# Tuning a nanobody against a bacterial phosphoribosyltransferase

The target, a bacterial phosphoribosyltransferase: MDTLYDRAEAGRELARLLKSYEKETPIILGMPRGGVVVAYEIASLLHAPLDVIVTRKIGAPNQPEFAIGAIAPGDIVLLNKEVIKDIQLSNTEIQSLIDNETQEMKRRLKLYRGNRPAIDVKNKTIIVADDGLATGLTALAAIRSLRQLHPKKIILAMGACARDSTKRLQQEVDELICLLTPEPFYAVGQWYRYFDQTTDEEVIQLLTLNRNALSEIAMIQERAE

The starting nanobody (VHH): QVQLVESGGGLVQAGGSLRLSCAASRSGTRFYLMGWYRQAPGKQRELVADIDDDGNTKYADSVKGRFTIARDNAKNTAYLQMNSLKPEDTAVYYCNALEDDPIALLLWGQGTQVTVSS

Computed backbone of the complex, before any changes:
């Protein structure tokens, strides 16, 4: 069968492929919401810290599933040039859409992280995980945001990837791993047997579980001394 | 890595003129769309003018006939000529540019203050 069972199983499969990176003490970043489920499984097997990289797709006003762009932290805004040329949205409408998604991005970041600082990625091996790579807009926005922070290397780990987007994103990162690269590709969820929407509460729970697991490992190591 | 740098702002009397410039920090970057926006205190940022790589322009109604946008593709620079300035034109003016790429990065400058005294 050429489908993935769910995000957690995809994450476990990706984790096995990424096992050799454990020696590099990587940081795992999940793209909320669904990407955090995938990232959690990777972080668990690699005994690595888990954090979020919050991006937002910018949808057309009357067709929210139709992406005109994406945003990420550090004032990253990507726009689909062909769509911008074809859509006769006013610049005020485009800026309003960017502002709305920026507000939501900041709200989600506060919700998931609370008062905790972002994990420092400078000079670190970073594994960015998501459930899939359709157009690649949000993934590219995340990469551009991360490059501003000077990581050692960036690896993308994805469940299901569109082939054209894979070719583009391979040039932007040190390694791209996709479990499936199927054609034709219309949506990420098409390649999962179970693809229910991940909730904010689930994201928060997974982040907490990761922190608790790492704290337990540190306490065991302290006692062994 | 590419940054936009604005210049030409300042204090001017009503009825006066200013010319703003916006240049990329690196040569070789091509832009599809370059534009000027402004933000007055307590107001939303608004489009003033933009210009595409073919020279097609768009202007806010409030500046039509007074402001002219131009670009020099060889220098990768946009200009905003502002004539017949009014106190209501007082704002921080921001340049932006959209890379000439299918998935284009939108770049913003840090802004330049324009103050029009009565």
């Amino acid at each position: 069968m050429d489908t993935l069972y769910d995000r957690a199983e995809a994450g476990r499969e990706l984790a096995r492929l990424l096992k050799s990176y454990e020696k590099e003490t990587p940081i795992i970043l999940g793209m909320p919401r669904g990407g955090v489920v995938v990232a959690y499984e990777i972080a668990s097997l690699l005994h690595a810290p888990l954090d979020v990289i919050v991006t937002r797709k910018i949808g057309a006003p009357n067709q929210p599933e139709f992406a005109i762009g994406a945003i990420a932290p550090g004032d990253i805004v990507l726009l689909n040039k062909e769509v911008i040329k074809d859509i006769q949205l006013s610049n005020t409408e485009i800026q309003s859409l960017i502002d709305n998604e920026t507000q939501e991005m900041k709200r989600r970041l506060k919700l998931y992280r609370g008062n905790r600082p972002a994990i420092d990625v400078k000079n670190k091996t970073i594994i960015v995980a998501d459930d899939g790579l359709a157009t690649g807009l949000t993934a590219l926005a995340a990469i551009r945001s991360l490059r501003q922070l000077h990581p050692k290397k960036i690896i993308l780990a994805m469940g299901a990837c569109a082939r054209d987007s894979t070719k583009r994103l391979q040039q932007e990162v040190d390694e791209l791993i996709c479990l499936l690269t199927p054609e034709p590709f219309y949506a990420v969820g098409q390649w999962y047997r179970y693809f229910d929407q991940t909730t904010d509460e689930e994201v928060i729970q997974l982040l907490t579980l990761n922190r608790n697991a790492l704290s337990e490992i540190a306490m065991i190591q302290e006692r062994a001394e | 890595q590419v940054q936009l740098v604005e210049s030409g702002g300042g204090l001017v009397q009503a009825g006066g003129s200013l010319r703003l410039s916006c240049a990329a920090s690196r040569s070789g970057t091509r832009f599809y769309l370059m534009g000027w926006y402004r933000q007055a205190p307590g107001k939303q940022r608004e489009l003033v003018a933009d210009i595409d790589d073919d020279g097609n322009t768009k202007y806010a109604d409030s500046v039509k006939g007074r402001f002219t946008i131009a670009r020099d593709n060889a220098k990768n620079t946009a200009y905003l000529q502002m004539n017949s300035l009014k106190p209501e034109d007082t704002a921080v003016y921001y340049c932006n540019a959209l890379e000439d790429d299918p998935i284009a990065l939108l770049l913003w400058g840090q802004g330049t203050q324009v103050t029009v005294s009565s």

The site centres on a target strand, Ile76 to Asn80. The nanobody's CDR3 loop runs alongside it, with Pro102, Ala104 and Leu106 making backbone hydrogen bonds to target Lys81, Leu79 and Val77. Between them, binder Ile103 and Leu105 cover a largely hydrophobic patch around target Leu78. Binder Asp100 and Asp101 form salt bridges with target Lys81 and Arg168, while Asp50 in CDR2 hydrogen-bonds to Asn91 on a nearby target helix.

All structures and outcomes here are computed predictions, untested by experiment. Residues are numbered sequentially along each chain, not by an antibody scheme. Each variant is built on, and compared with, the best design so far, called the parent.

## 1. P102E+L105I

P102E+L105I, in CDR3, is a probable impairment to predicted binding. Glu102 keeps the backbone bond to target Lys81 and adds a salt bridge with Arg168. Ile105 stays on target Leu78 but trades Ile76 for Arg144. Losing proline's rigidity or reshaping the leucine may outweigh the new charge pair.

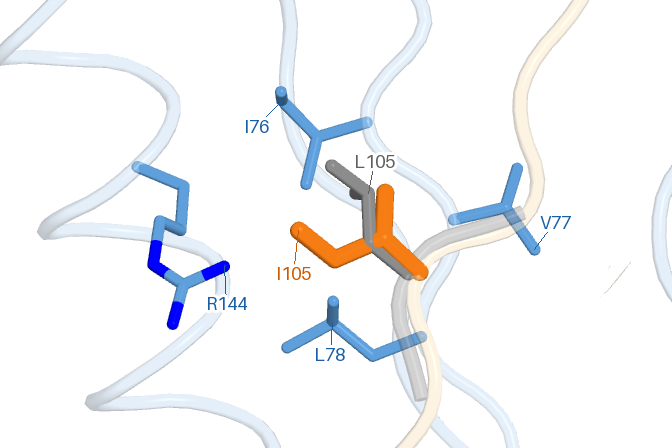
L105I beside target Ile76, Leu78 and Arg144, with the old side chain gray, the new one orange and target residues blue. The close-ups each come from a single predicted structure, whose polar contacts are dashed; the text follows the consensus of the predictions, so the two can differ.

## 2. L105M

Computed against the parent, L105M is flat for binding. Leucine touches target Ile76 and Leu78, whereas methionine touches only Leu78. A flexible hydrophobic chain of similar size seems an adequate substitute, but the parent stays.

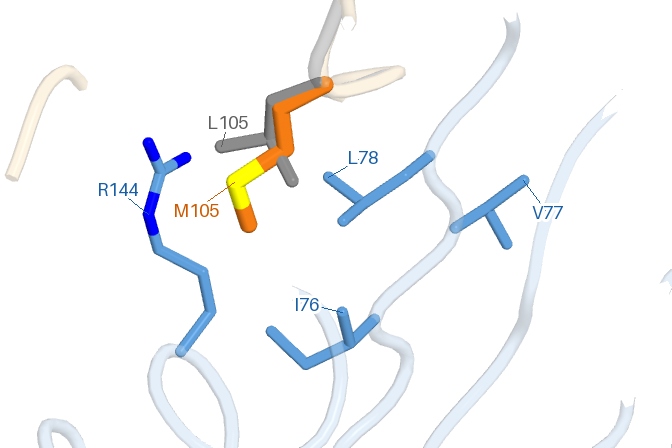
L105M with target Ile76, Val77, Leu78 and Arg144.

## 3. D101E

Following D101E, predicted binding is enhanced. This CDR3 residue gives up its salt bridge with target Arg168, and the longer glutamate only grazes Lys81. Elsewhere, binder Asp50 settles against target Asn91. These contacts do not readily explain the gain. D101E is carried forward.

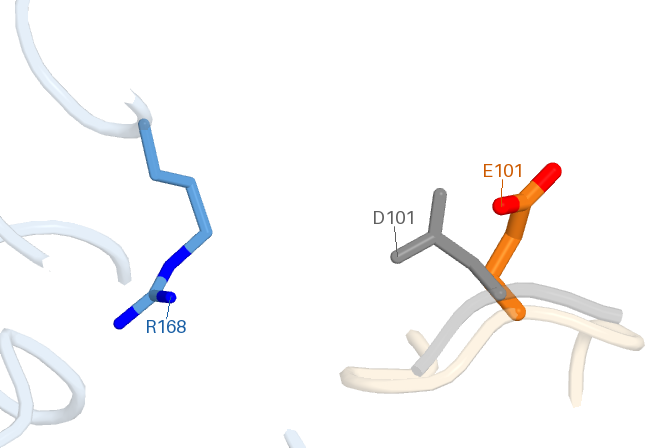
D101E with target Arg168.

## 4. L98Q+L106Y

L98Q+L106Y probably impairs modelled binding. In CDR3, Gln98 exchanges packing on target Leu79 for a hydrogen bond to Asn91. Tyr106 keeps its hold on target Val77, spreads over Leu79, Ile94 and Ile98, and hydrogen-bonds to Asn91 and Gln95. Binder Asp50, however, loses target Asn91. Burying more polar groups may cost more than the new bonds repay.

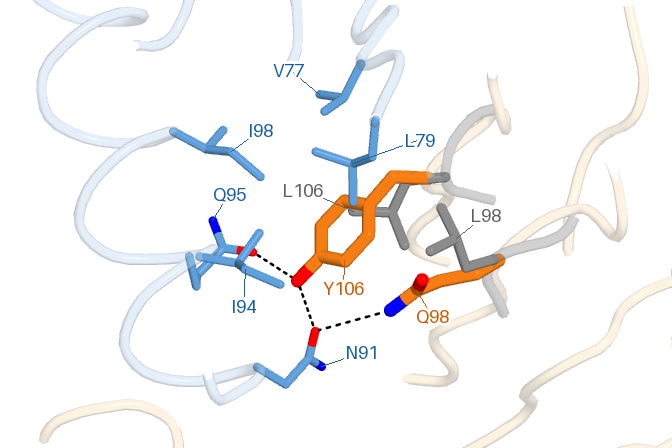
L98Q+L106Y among target Val77, Leu79, Asn91, Ile94, Gln95 and Ile98.

## 5. L105Y

Compared with the parent, L105Y computes as negative for binding. Tyrosine lies on target Ile76 and Leu78, as leucine does, and its hydroxyl finds no partner on the target. The ring may fit awkwardly in this version of the loop, though the unchanged contacts leave the cause open.

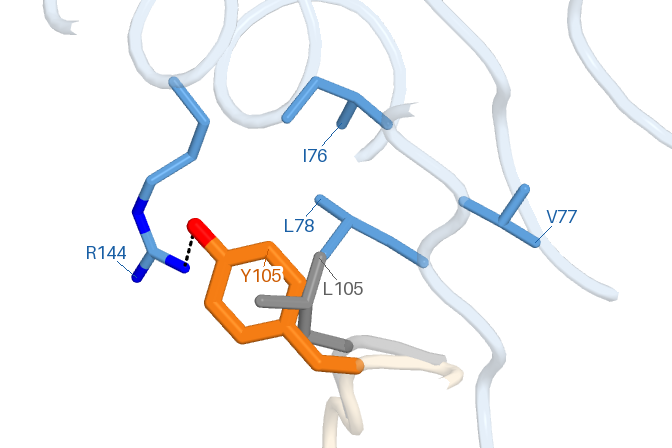
L105Y with target Ile76, Val77, Leu78 and Arg144.

## 6. L105R

After L105R, expected binding is reduced. Arginine retains target Leu78 but lets go of Ile76. Methionine does the same without penalty, so charge is the likelier problem: it sits on a hydrophobic patch, near the target's own positive Arg144.

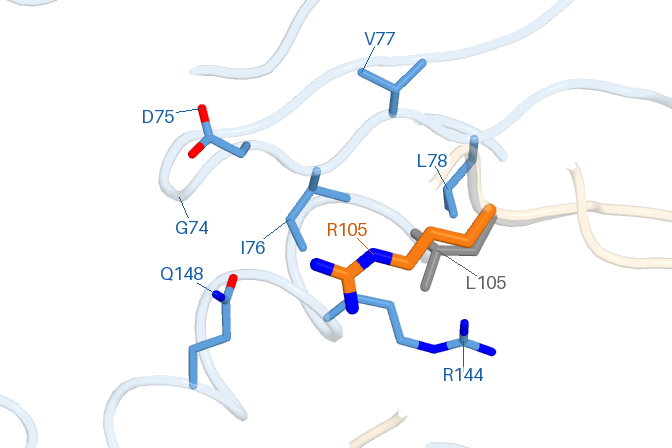
L105R amid target Asp75, Ile76, Leu78, Arg144 and Gln148.

## 7. P102T

The prediction for P102T is a probable impairment. Threonine preserves the backbone bond to target Lys81, so the contacts show no loss. Proline restricts backbone rotation, and it may help by holding CDR3 ready to pair with the target strand.

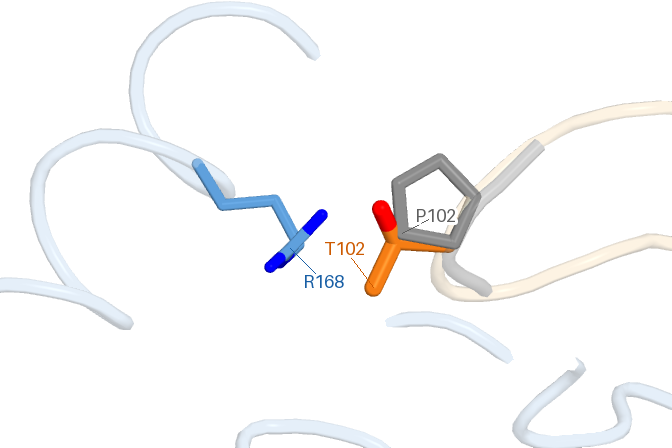
P102T with target Arg168.

## 8. L98Y+I103Y

The computed effect of L98Y+I103Y is negative for binding. Tyr98 still rests on target Leu79. Tyr103 keeps target Asn80, Leu137 and Leu140 and reaches Arg168, but loses Leu78. Binder Asp50 also stops packing against target Asn91. A flat ring may suit the patch less than branched isoleucine, although either mutation could be responsible.

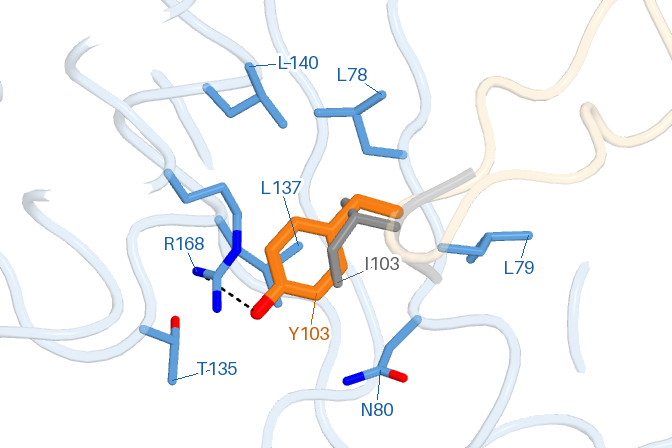
I103Y among target Leu78, Asn80, Leu137, Leu140 and Arg168.

## 9. Y32E+E101D

Following Y32E+E101D, predicted binding is sharply reduced. In CDR1, Tyr32 lies against target Lys81 and Lys85, while Glu32 forms a salt bridge with Lys81 and abandons Lys85. Asp101 gains a backbone hydrogen bond to target Lys81, and binder Ile103 loses target Leu140. The pair removes aromatic packing and undoes an earlier gain, and both may contribute.

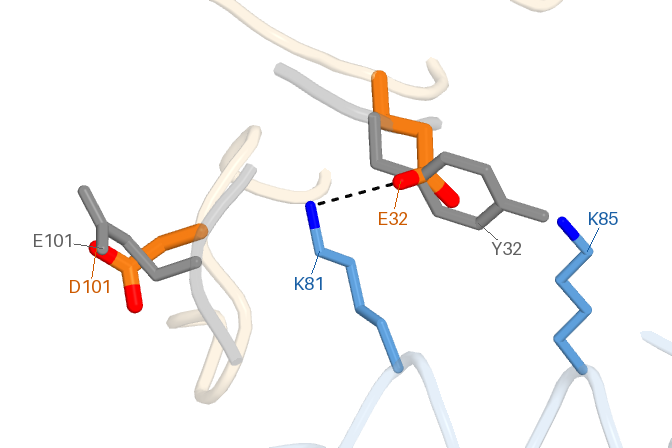
Y32E+E101D with target Lys81 and Lys85.

## 10. L33F

L33F, in CDR1, is a probable improvement in modelled binding. Leucine touches only target Asn91, whereas phenylalanine also reaches Ile94, a helical turn further on. The larger ring plausibly fills space against this helix without burying a polar group of its own. L33F joins D101E in the parent.

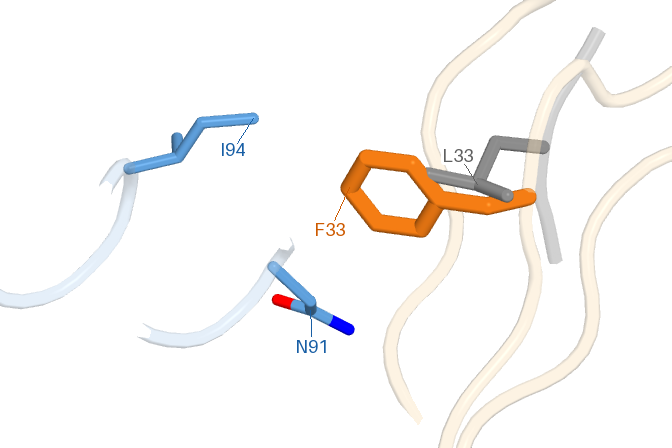
L33F with target Asn91 and Ile94.

## 11. N96I

Against the new parent, N96I computes as negative for binding. Asn96, at the base of CDR3, hydrogen-bonds to target Asn91 in this parent. Isoleucine's side chain cannot, and it makes no lasting target contact. Binder Tyr37 loses its own bond to Asn91 too, suggesting that these polar contacts support each other.

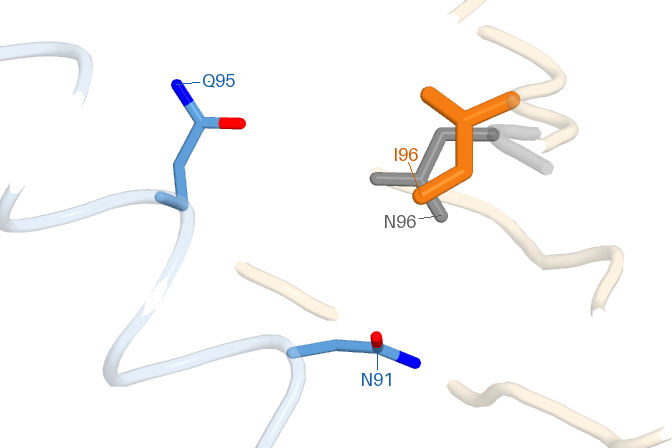
N96I with target Asn91 and Gln95.

## 12. D50K

With D50K, expected binding falls steeply. Asp50 in CDR2 rests against target Asn91, and lysine keeps that contact and adds a hydrogen bond. Yet binder Phe33 and Tyr37 both lose Asn91. The long, oppositely charged chain seems to win its bond at its neighbours' expense.

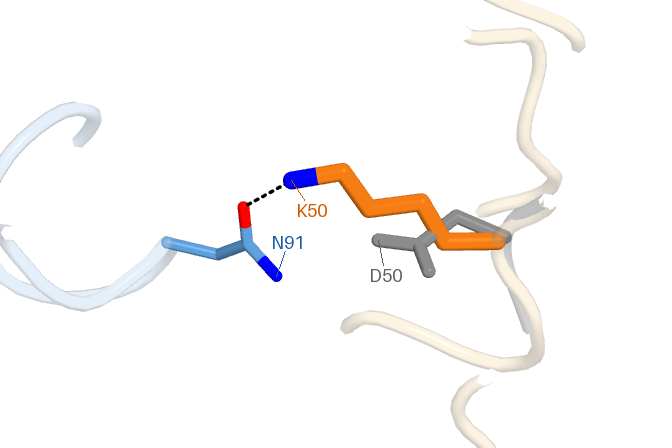
D50K beside target Asn91, with the old binder superimposed on the new pose.

## 13. D50S+P102W

D50S+P102W is a probable impairment of predicted binding, and a large one. In the parent, Asp50 touches target Asn91 and Pro102 pairs with the backbone of target Lys81. The variant cannot be placed reliably on the target, so there are no new contacts to interpret, and neither mutation can be singled out.

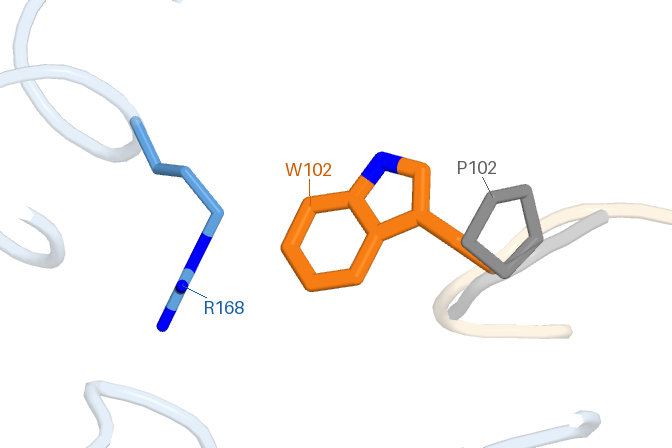
P102W with target Arg168.

## 14. K58L

Relative to the parent, K58L is computed to be flat for binding. Lys58 in CDR2 only brushes target Ser90, and leucine finds no stable contact, though binder Leu47 now meets target Thr92. The position appears peripheral, and the mutation is not kept.

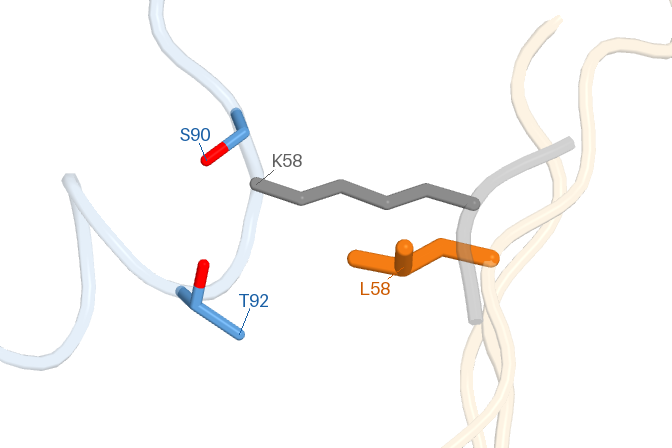
K58L with target Ser90 and Thr92.

## 15. L106N

Following L106N, modelled binding is reduced. Asparagine keeps the backbone bond and packing with target Val77, touches Ile98 and hydrogen-bonds to Gln95. Binder Arg45 gains a salt bridge with target Asp99, but binder Tyr37 loses target Asn91. As in variant 4, a more polar residue here accompanies rearrangement around Asn91, which may offset the additions.

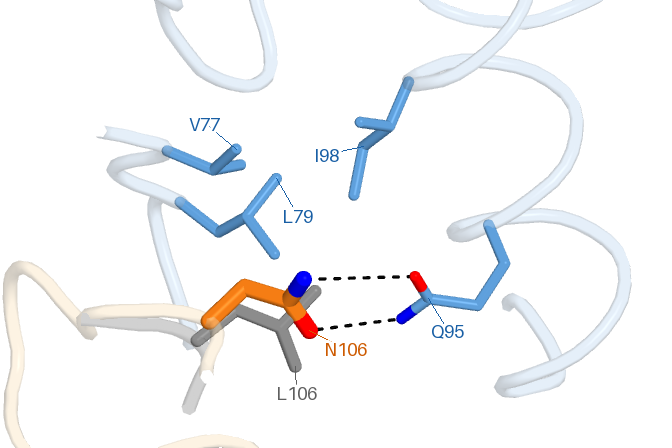
L106N with target Val77, Leu79, Gln95 and Ile98.

## 16. A104G+L105Y

The prediction for A104G+L105Y is a probable improvement. Gly104 keeps the backbone bond to target Leu79. Whereas Leu105 touches only target Leu78 in this parent, Tyr105 covers Ile76, Leu78 and Arg144 and hydrogen-bonds to that arginine. In the binder's framework, Leu47 gains contact with target Thr92, and Trp108 bonds to target Gln95.

L105Y alone fares worse in variant 5, so glycine may give the ring freedom to settle. However, A104G is never tried alone, and this parent also carries Phe33. Both mutations are kept.

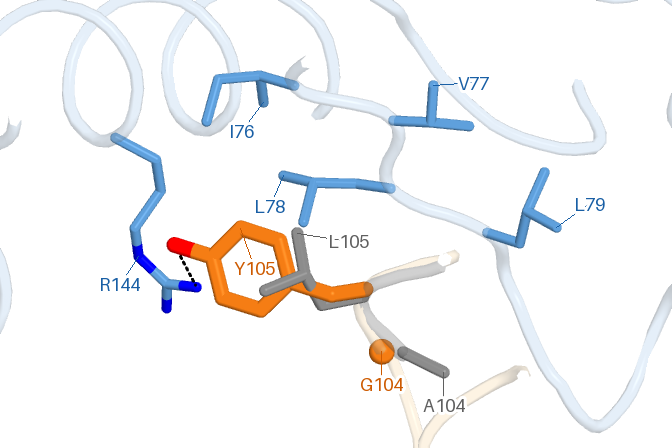
A104G+L105Y with target Ile76, Leu78, Leu79 and Arg144.

## The resulting design

The best design, D101E+L33F+A104G+L105Y, is predicted to bind far better than the start, and its interface is modelled with confidence.

Its sequence: QVQLVESGGGLVQAGGSLRLSCAASRSGTRFYFMGWYRQAPGKQRELVADIDDDGNTKYADSVKGRFTIARDNAKNTAYLQMNSLKPEDTAVYYCNALEDEPIGYLLWGQGTQVTVSS

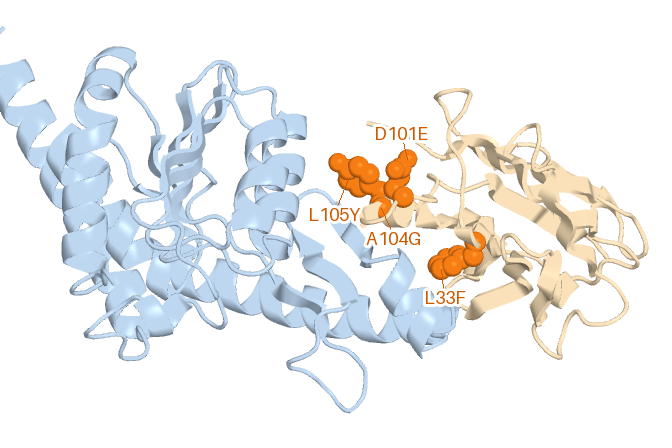
The whole complex, with the target pale blue, the binder pale orange and side chains that differ from the start as orange spheres.

## What this target wants

The predictions favor a CDR3 whose backbone pairs with target Val77, Leu79 and Lys81. Along it, they prefer proline at 102 and aliphatic side chains at 98, 103 and 106, though 98 and 103 change only in double mutants. Position 105 accepts leucine or methionine, and does best as tyrosine alongside Gly104.

Around target Lys81 and Lys85, the favored binder offers aromatic Tyr32 and acidic Asp100, with glutamate at 101. Against the helix bearing target Asn91, it places the ring of Phe33 and hydrogen bonds from Tyr37, Asn96 and Trp108.

The predictions argue against positive charge at binder positions 50 and 105, replacing Pro102, and disturbing the polar partners of target Asn91. An added hydrogen bond or salt bridge often accompanies weaker predicted binding here, so weigh each against the contacts it displaces.